The target was a sensor histidine kinase from Weissella cibaria.

Target sequence: MQNLHDSVTQDLIAIKLKLELLDRQFNVPPATQQSIAALLDFTQHSVDKARQQISDMKTDVAKTSYHSVDIISDIVERFVLEYQISINTAIDDVSLSHHLGVNLSSILNELLTNVVRHANSPSAVVLFKRSAYGYDLSVIDFGVGMTVTSPKDGHYGMQGVLDRVKGLNGRITINTDANEGTTVSISLPKGVFE

Starting nanobody, numbered sequentially along the chain: EVQLQESGGGLVQAGGSLRLSCAASGRTSSIGTMGWFRQAPGKEREFVAEIYWRRGRTYYADSVKGRFTISRDNAKNTVYLQMNSLKPEDTAVYYCAARDAGNFRYGYWGQGTQVTVSS

This is the structural model for those sequences.
Amino acid sequence: MQNLHDSVTQDLIAIKLKLELLDRQFNVPPATQQSIAALLDFTQHSVDKARQQISDMKTDVAKTSYHSVDIISDIVERFVLEYQISINTAIDDVSLSHHLGVNLSSILNELLTNVVRHANSPSAVVLFKRSAYGYDLSVIDFGVGMTVTSPKDGHYGMQGVLDRVKGLNGRITINTDANEGTTVSISLPKGVFE
Amino acid sequence: EVQLQESGGGLVQAGGSLRLSCAASGRTSSIGTMGWFRQAPGKEREFVAEIYWRRGRTYYADSVKGRFTISRDNAKNTVYLQMNSLKPEDTAVYYCAARDAGNFRYGYWGQGTQVTVSS
């Protein structure tokens, strides 16, 4: 079964390469160029899906739980090592399902990416704390602040965060002032932790 | 990228012990977790054990729990798998694997090392 999946993935990559060569080596009409572009996009999505399926089969060990302190600490330390930023943390430990672990990791990764990319801040704080209604994830920077007052503003990454928070039945709040930094807080209800 | 090199495989009699090593090189700062998988002839690759790089938490497949111990030496970018009370069904190619922090799929793989347990 692995050999069949690898063969299919290799065939899809070869098809993609042949489409790219066709598009580059011939002066094709604009309508044909549009069709080739659509096929390239479709083929790339098929490669991504096939790789995902193969990865799930080869590496999918059904762990029933993860620990928030491990997941959050790993991500924070990667940012400290890869981007010259100091990050202080306070993390309450709780068991996470695989689904919640994936979503929390994606959310935290995007929030820290925004700090590095946009805040011009040498430091940040990451808090993951139990609350009366569940757990709150907060990412605090001390940068230039934002003129944004809505969680829907701006970037592809924030849309992904908004979508994930909505899927977890959570809430997001952004508090920001010019030259006083930004705090993004995500409140996740206790029901997603059970 | 990250490169992984296993060592320590070989032939051992049932009831015996063997220690595998896996050295990581390249862009190792991205690694969050390292682990071991195995694949017996005609079977799917299966999870054996993993260790979180920075905090050291470990997880084991039920089939090896109590017999195998995963450990790490962060200064050497190396993980170990101590395999005790080996059984013929532990015979497989053992693969070292790693995944980036925040990624839940293992994306880096070694070439594998053969472990053979004779009865």
């Amino acid at each position: 079964m692995q050999n069949l999946h690898d063969s299919v993935t290799q065939d899809l990559i070869a098809i993609k390469l042949k489409l790219e060569l066709l598009d580059r080596q011939f002066n094709v009409p604009p309508a044909t160029q549009q069709s080739i572009a659509a096929l390239l996009d479709f083929t790339q999505h098929s490669v991504d899906k096939a790789r995902q399926q193969i990865s799930d089969m080869k590496t999918d060990v059904a762990k029933t739980s993860y620990h928030s302190v491990d997941i959050i600490s790993d991500i924070v330390e990667r940012f400290v090592l890869e981007y010259q930023i100091s990050i202080n943390t306070a993390i309450d430990d709780v068991s996470l399902s695989h689904h919640l672990g994936v979503n929390l990791s994606s959310i935290l990764n995007e929030l820290l990416t925004n700090v590095v990319r946009h805040a011009n801040s040498p430091s940040a704080v990451v808090l993951f704390k139990r609350s009366a209604y569940g757990y709150d994830l907060s990412v605090i920077d001390f940068g230039v602040g934002m003129t944004v007052t809505s969680p829907k503003d701006g970037h592809y990454g924030m849309q992904g965060v908004l979508d994930r928070v909505k899927g977890l039945n959570g809430r997001i709040t952004i508090n920001t002032d010019a030259n006083e930094g930004t705090t993004v807080s995500i409140s996740l209800p206790k029901g997603v932790f059970e | 990228e990250v490169q992984l090199q296993e060592s320590g495989g070989g032939l051992v009699q049932a009831g015996g012990s063997l220690r595998l090593s896996c050295a990581a090189s390249g862009r190792t700062s991205s690694i969050g977790t390292m682990g071991w998988f195995r694949q017996a002839p005609g079977k799917e690759r299966e999870f054996v054990a993993e260790i979180y790089w920075r905090r050291g938490r470990t997880y084991y497949a039920d089939s090896v729990k109590g017999r195998f111990t995963i450990s790490r030496d962060n200064a050497k970018n190396t993980v170990y798998l101590q395999m005790n009370s080996l059984k013929p069904e532990d015979t497989a190619v053992y693969y070292c694997a790693a995944r980036d922090a925040g990624n839940f799929r293992y994306g880096y793989w070694g070439q594998g090392t053969q472990v053979t347990v004779s009865s």

Every structure and effect reported here came from a computed prediction of the interface, and none was measured.

Trial 1 introduced E50Q and R105K into the binder. Put simply, the pair was predicted to make it stick to the target far less tightly. Binder E50, in CDR2, had formed a salt bridge with target K63, while R105, in CDR3, had only grazed target S55 and T59. Glutamine cannot supply that negative charge, a plausible cost, but the variant had no reliable pose to inspect. The starting design remained the parent sequence, the best so far and the base for further replacements.

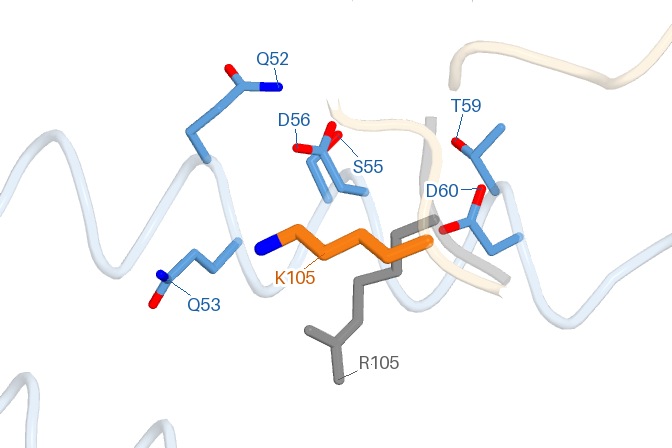
R105K is shown near target S55, D56 and T59, with the old side chain gray, the new one orange and target residues blue. Throughout, dashed lines are the polar contacts of just the one model drawn; the text goes by what most predictions agree on, which may be fewer bonds.

Trial 2 made the replacements S29Y and A101L. Relative to the parent sequence, the variant was predicted to bind better. In CDR3, A101 had rested against target D74 and R78, and leucine reached E77 as well, perhaps covering more of the carbon stems of these charged helix residues. Position 29, in CDR1, stayed at the fringe near target L81. The pose shifted, with binder R55 gaining a salt bridge to target D74 and binder R27 losing one to target E82. Both replacements were carried forward.

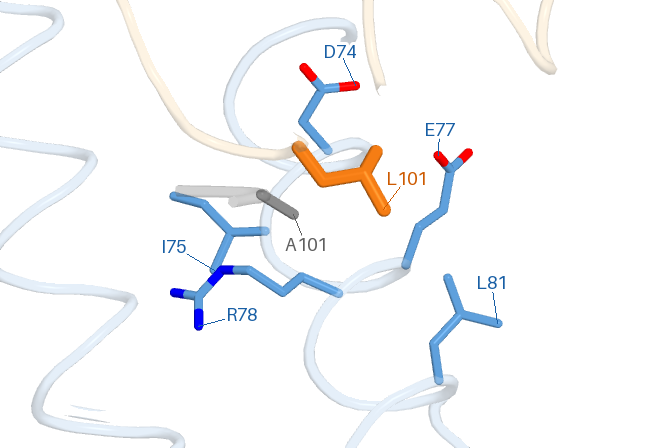
A101L is shown with target D74, E77 and R78.

Trial 3 combined Y59W, L101Y and Y106H. Once these were in the sequence, computed affinity was far lower, and they were dropped. Y59, in CDR2, had lain against target H67 and hydrogen-bonded to D70, while binder L101 had covered target D74, E77 and R78. Y106, in CDR3, had no consistent partner. The bulkier rings may have fitted poorly, but the variant could not be placed with confidence.

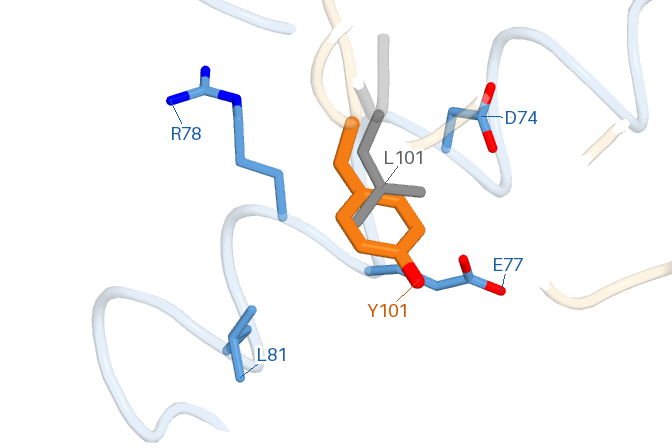
L101Y is shown with target D74, E77, R78 and L81.

Trial 4 tested N103R and F104K in CDR3. Given these replacements, the variant was expected to fall far short of the parent sequence in binding. F104 had nestled among target Y66, I71, G101, V102 and S105. In a shifted pose, lysine left that largely nonpolar patch and hydrogen-bonded to target S106, close to the like charge of target R164. Binder position 103 traded a contact with target D6 for a salt bridge to E82, but also sat beside positive R78. Lost packing and repulsion probably both contributed, and neither replacement was kept.

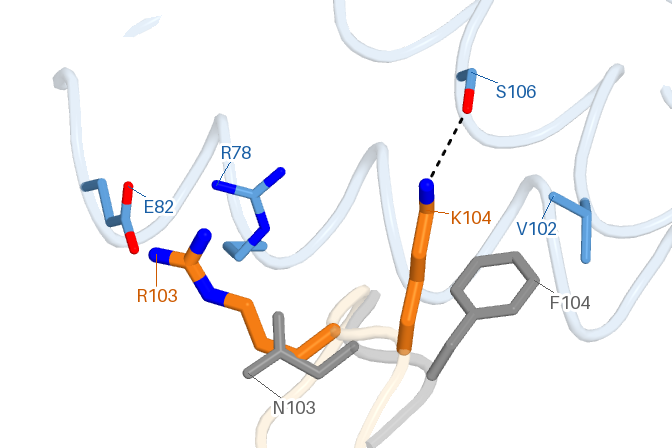
F104K and N103R are shown with target R78, E82, V102 and S106, the old binder laid onto the new pose.

Trial 5 paired Y52S with N103E. In short, they were predicted to loosen the binder's hold. The ring of Y52, in CDR2, had leaned on target D70 and D74, whereas serine made no lasting contact. Binder E103 touched target D6 and Q10, bringing a negative charge beside D6 where asparagine had been neutral. Either change could have explained the decline, and the parent sequence stood.

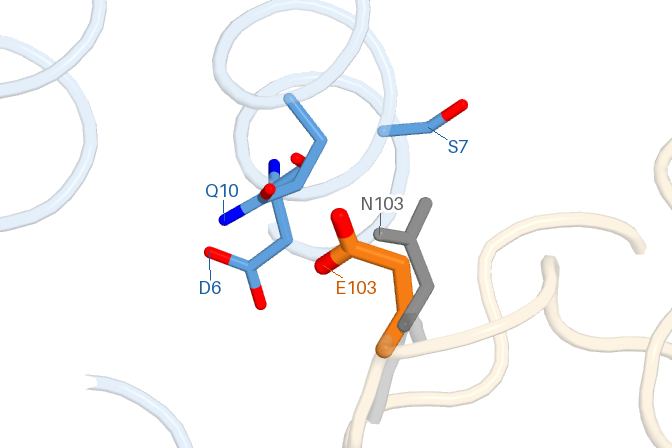
N103E is shown with target D6, S7 and Q10.

Trial 6 brought in R55L, F104L and R105H. Compared with the parent sequence, this variant was modelled as the better binder. Binder L104 kept phenylalanine's contacts with target Y66, I71, G101 and V102, so the patch retained a hydrophobic partner, while H105 lost only faint contacts. In CDR2, L55 gave up arginine's salt bridges to target D70, D74 and E77, although binder R54 picked up the one to E77. Binder R99 also no longer sat near the like charge of target K63. With so much lost at position 55, the contacts did not fully explain the gain. All three replacements were kept.

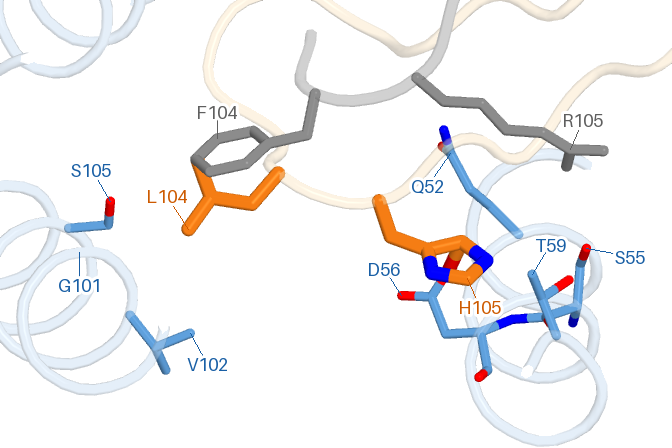
F104L and R105H are shown with target S55, T59, G101, V102 and S105.

Trial 7 made Y52L and L101W. With both in place, predicted affinity was much lower. Binder L52 still met target D70 but lost tyrosine's contact with D74. Binder W101 added target L81 to leucine's partners, yet the pose moved and binder R99 again approached target K63. The large indole may have displaced the binder, though its effect was not isolated. Both were discarded.

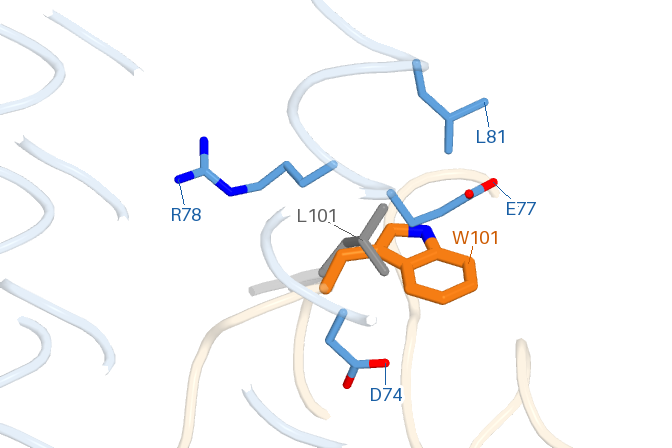
L101W is shown with target D74, E77, R78 and L81.

Trial 8 tested R54L and N103T. With these replacements, the variant was expected to surpass the parent sequence in binding the target. In CDR2, position 54 exchanged a salt bridge to target E77 for leucine packing across S73 and E77. Binder position 103 had no stable contact before or after. An exposed salt bridge competes with water, so nonpolar cover of the helix may have been worth more, although threonine could also have influenced the shape of CDR3. Both joined the parent sequence.

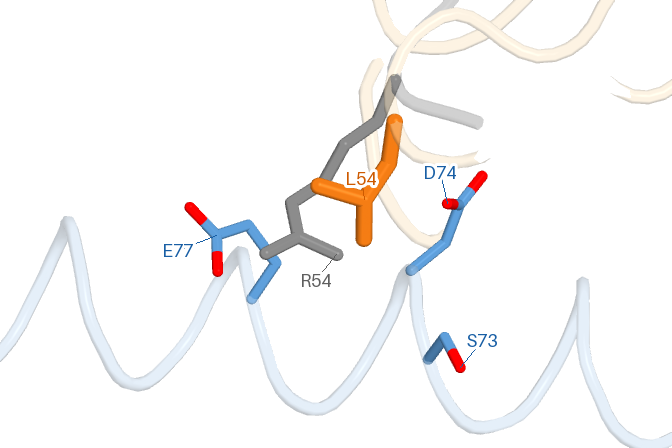
R54L is shown with target S73, D74 and E77.

Trial 9 introduced Y52N and L54G. Put simply, the modelled binder stuck less tightly. N52 offered a hydrogen bond to target D74 in place of the ring's packing against D70 and D74, and glycine gave up leucine's contacts with target S73 and E77. The pose shifted too. The new polar bond apparently did not repay the lost surface, and neither replacement was retained.

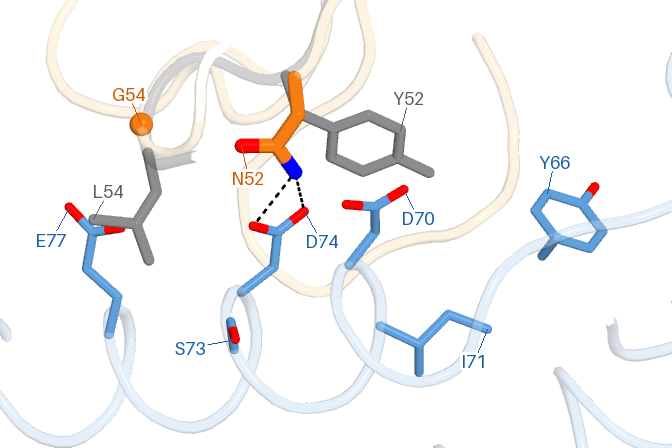
Y52N and L54G are shown with target D70, S73, D74 and E77.

Trial 10 combined L55N, L101Y and L104F. Relative to the parent sequence, the set was predicted to bind worse and was set aside. Binder position 55 swapped packing against target V69 for a hydrogen bond to D70, while binder R57 lost its packing against that aspartate. Both aromatic rings touched more than the leucines had, with Y101 adding target L81 and F104 adding target G101 and S105. The contacts pointed to no clear cause.

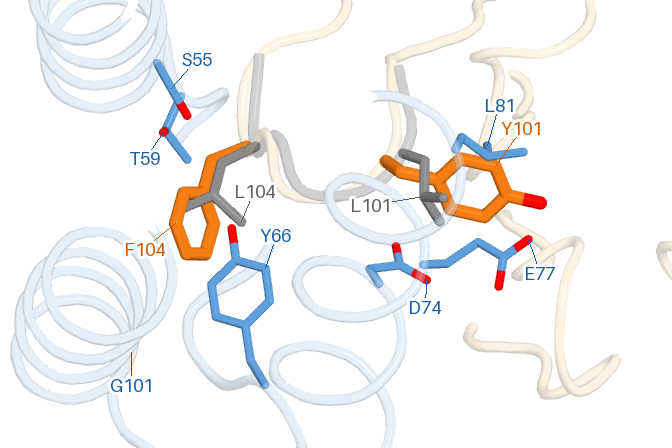
L104F and L101Y are shown with target Y66, D74, E77, L81 and G101, the old binder laid onto the new pose.

Trial 11 made L54P, L55M and L101N. Once these were present, computed affinity fell sharply. The three leucines had covered a helical stretch of the target comprising V69, S73, D74, E77 and R78. Proline may have distorted CDR2, and asparagine removed nonpolar surface from CDR3, but no dependable pose emerged to test either explanation. The parent sequence was unchanged.

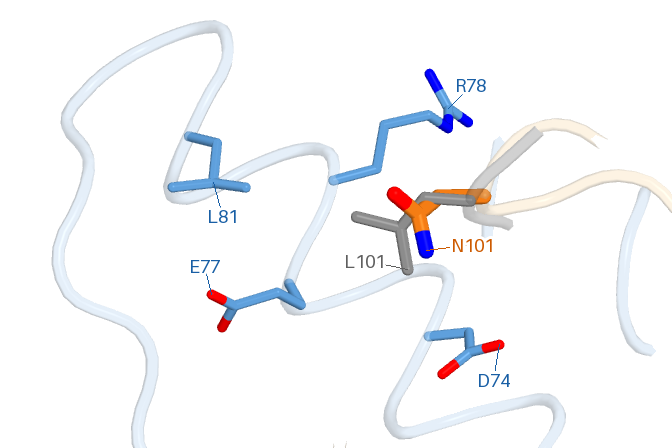
L101N is shown with target D74, E77, R78 and L81, the variant laid onto the earlier design's pose.

Trial 12 paired Y59F with L104Q. Given this pair, the variant was expected to trail the parent sequence in binding by a wide margin. Phenylalanine lacked the hydroxyl that Y59 could offer target D70, and glutamine put a polar amide where leucine had met target Y66, I71 and V102. Both were plausible costs, although the binder's placement was too uncertain to show new contacts. Neither was kept.

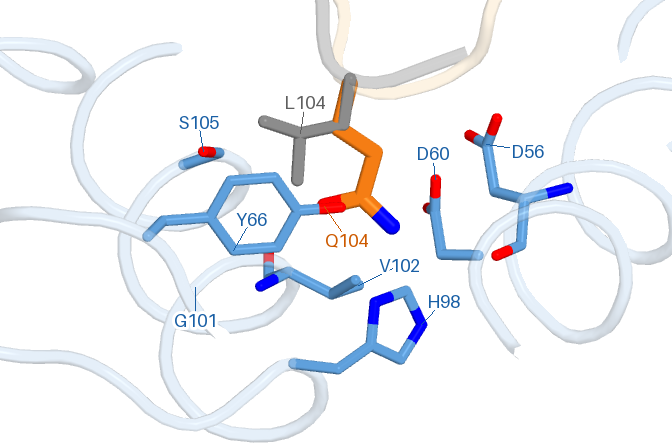
L104Q is shown with target Y66, G101, V102 and S105, the variant laid onto the earlier design's pose.

Trial 13 tested E50Q and Y59W. In plain terms, they were predicted to weaken the binder's grip. Q50 lost the salt bridge to target K63 and only brushed S65, and in the shifted pose the binder's framework residue F47 also left K63. Binder W59 preserved the contact with target H67 and a hydrogen bond to D70, though not the packing against D70. The missing charge seemed the likelier cause, but was not tested alone. Both were dropped.

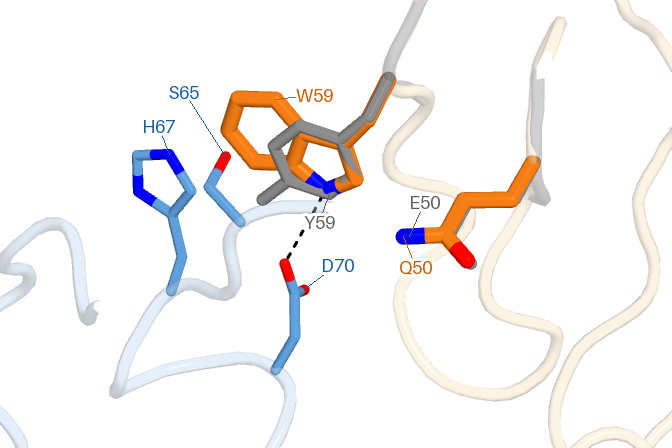
Y59W and E50Q are shown with target S65, H67 and D70, the old binder laid onto the new pose.

Trial 14 introduced Y59T and L101T. Against the parent sequence, the variant was modelled as binding far worse. T59 lost tyrosine's contact with target H67 and its hydrogen bond to D70, while binder T101 held only target R78, giving up D74 and E77. The pose moved, and binder R57 lost its salt bridge to target D93. Threonine was probably too short at one or both sites, and the parent sequence stood.

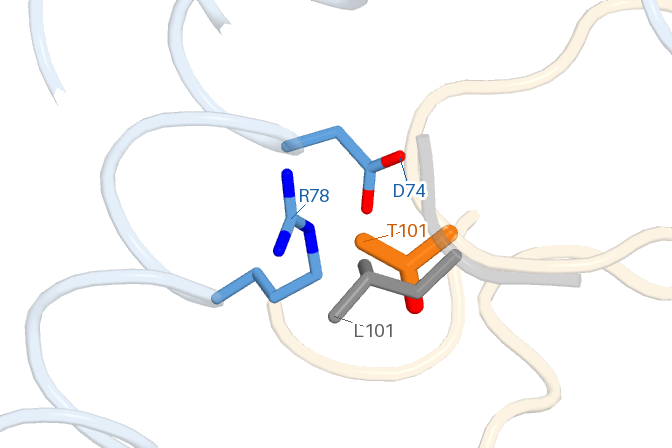
L101T is shown with target D74 and R78, the old binder laid onto the new pose.

Trial 15 made L55S and L101F. With these in the sequence, predicted affinity was lower. Serine gave up leucine's contact with target V69 and barely reached D70. Binder F101 extended to target L81, and neighbouring G102 gained a backbone hydrogen bond to target D74. However, binder F47, L54 and R57 lost packing against target K63, S73 and D70, respectively. Those losses may have outweighed the gains in CDR3, and the pair was not carried forward.

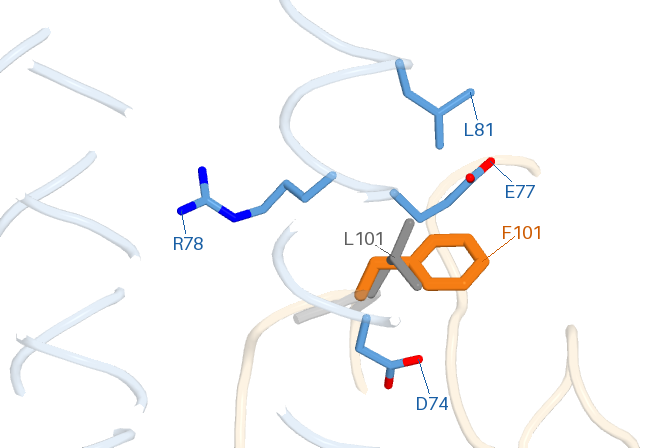
L101F is shown with target D74, E77, R78 and L81, the old binder laid onto the new pose.

Trial 16 paired Y52S with R99I. Given both, the variant was expected to bind far more weakly than the parent sequence. S52 hydrogen-bonded to target D70 but lost the ring's contact with D74. In CDR3, I99 pressed against target K63, whereas arginine had only skimmed Y66. As the pose shifted, binder W53 moved onto target D74 and E77, and binder L101 lost E77. Removing the tyrosine may have let the loops settle less favorably. Neither replacement was retained.

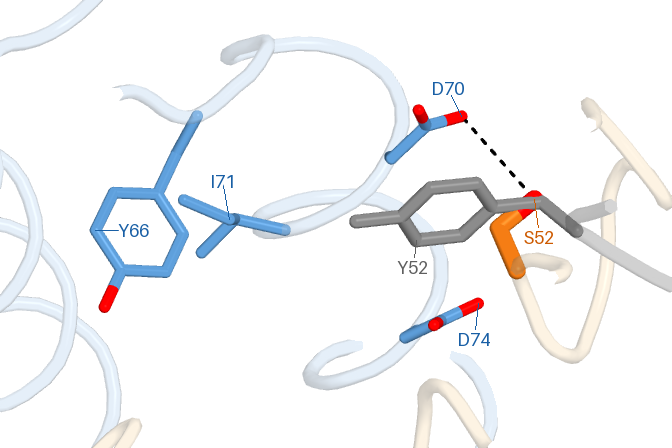
Y52S is shown with target Y66, D70, I71 and D74.

Trial 17 combined L101Y, G102V and H105R in CDR3. Put simply, they were predicted to make the binder stick less tightly. Y101 left target D74 and E77, lying against I75 and R78 and hydrogen-bonding to N109. The other two positions had made only glancing contacts, but V102 now met target S105 and S106, and R105 formed a salt bridge with target D60. In the altered pose, binder L54 and L55 lost target S73 and V69, suggesting that the new contacts came at the expense of CDR2. All three were discarded.

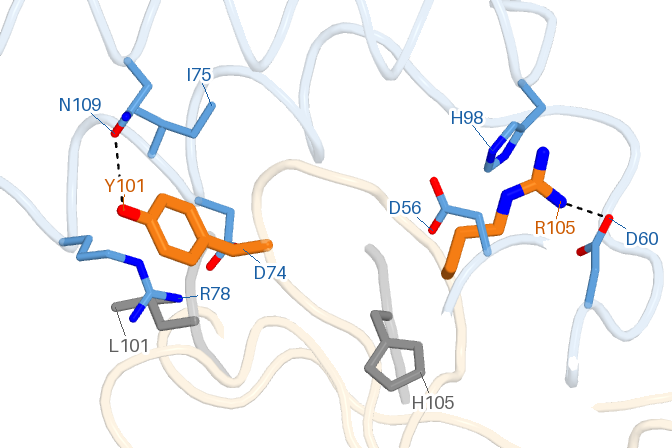
H105R and L101Y are shown with target D60, I75, R78, H98 and N109.

The best design overall came from trial 8 and carried S29Y, R54L, R55L, A101L, N103T, F104L and R105H. It was predicted to bind far better than the starting nanobody, and its interface was modelled with confidence.

Final sequence: EVQLQESGGGLVQAGGSLRLSCAASGRTYSIGTMGWFRQAPGKEREFVAEIYWLLGRTYYADSVKGRFTISRDNAKNTVYLQMNSLKPEDTAVYYCAARDLGTLHYGYWGQGTQVTVSS

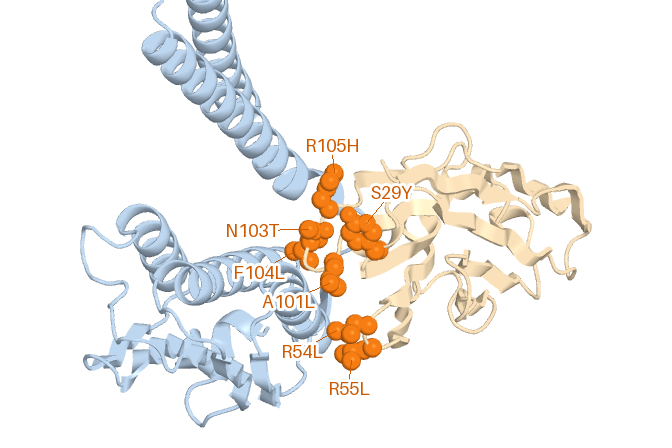
The whole final complex is shown with the target pale blue, the binder pale orange and the side chains that differ from the start as orange spheres.

Because replacements always came in groups, the preferences at each position remained inferences. The predictions favored medium-sized hydrophobic side chains along the target helix from V69 to R78, despite its many charges. Binder L55 covered target V69, L54 covered target S73 and E77, and L101 covered target D74, E77 and R78. They also favored a nonpolar residue at binder position 104, leucine in the best design, against target Y66, I71 and V102. Binder Y52 and Y59 supplied rings around target D70, with a hydrogen bond from Y59. The salt bridges that persisted joined binder E50 to target K63, beside the packing of framework F47, and binder R57 to target D70 and D93.

The predictions disfavored variants that neutralized binder E50, replaced Y52 or Y59, put a polar or charged residue at 104, or exchanged the leucines at 54 and 55 for small or polar residues. At 101, every variant with an aromatic or a small polar residue fared worse than its leucine parent. Extra CDR3 contacts were no guarantee of improvement, and the predictions favored keeping CDR2 seated on the target helix.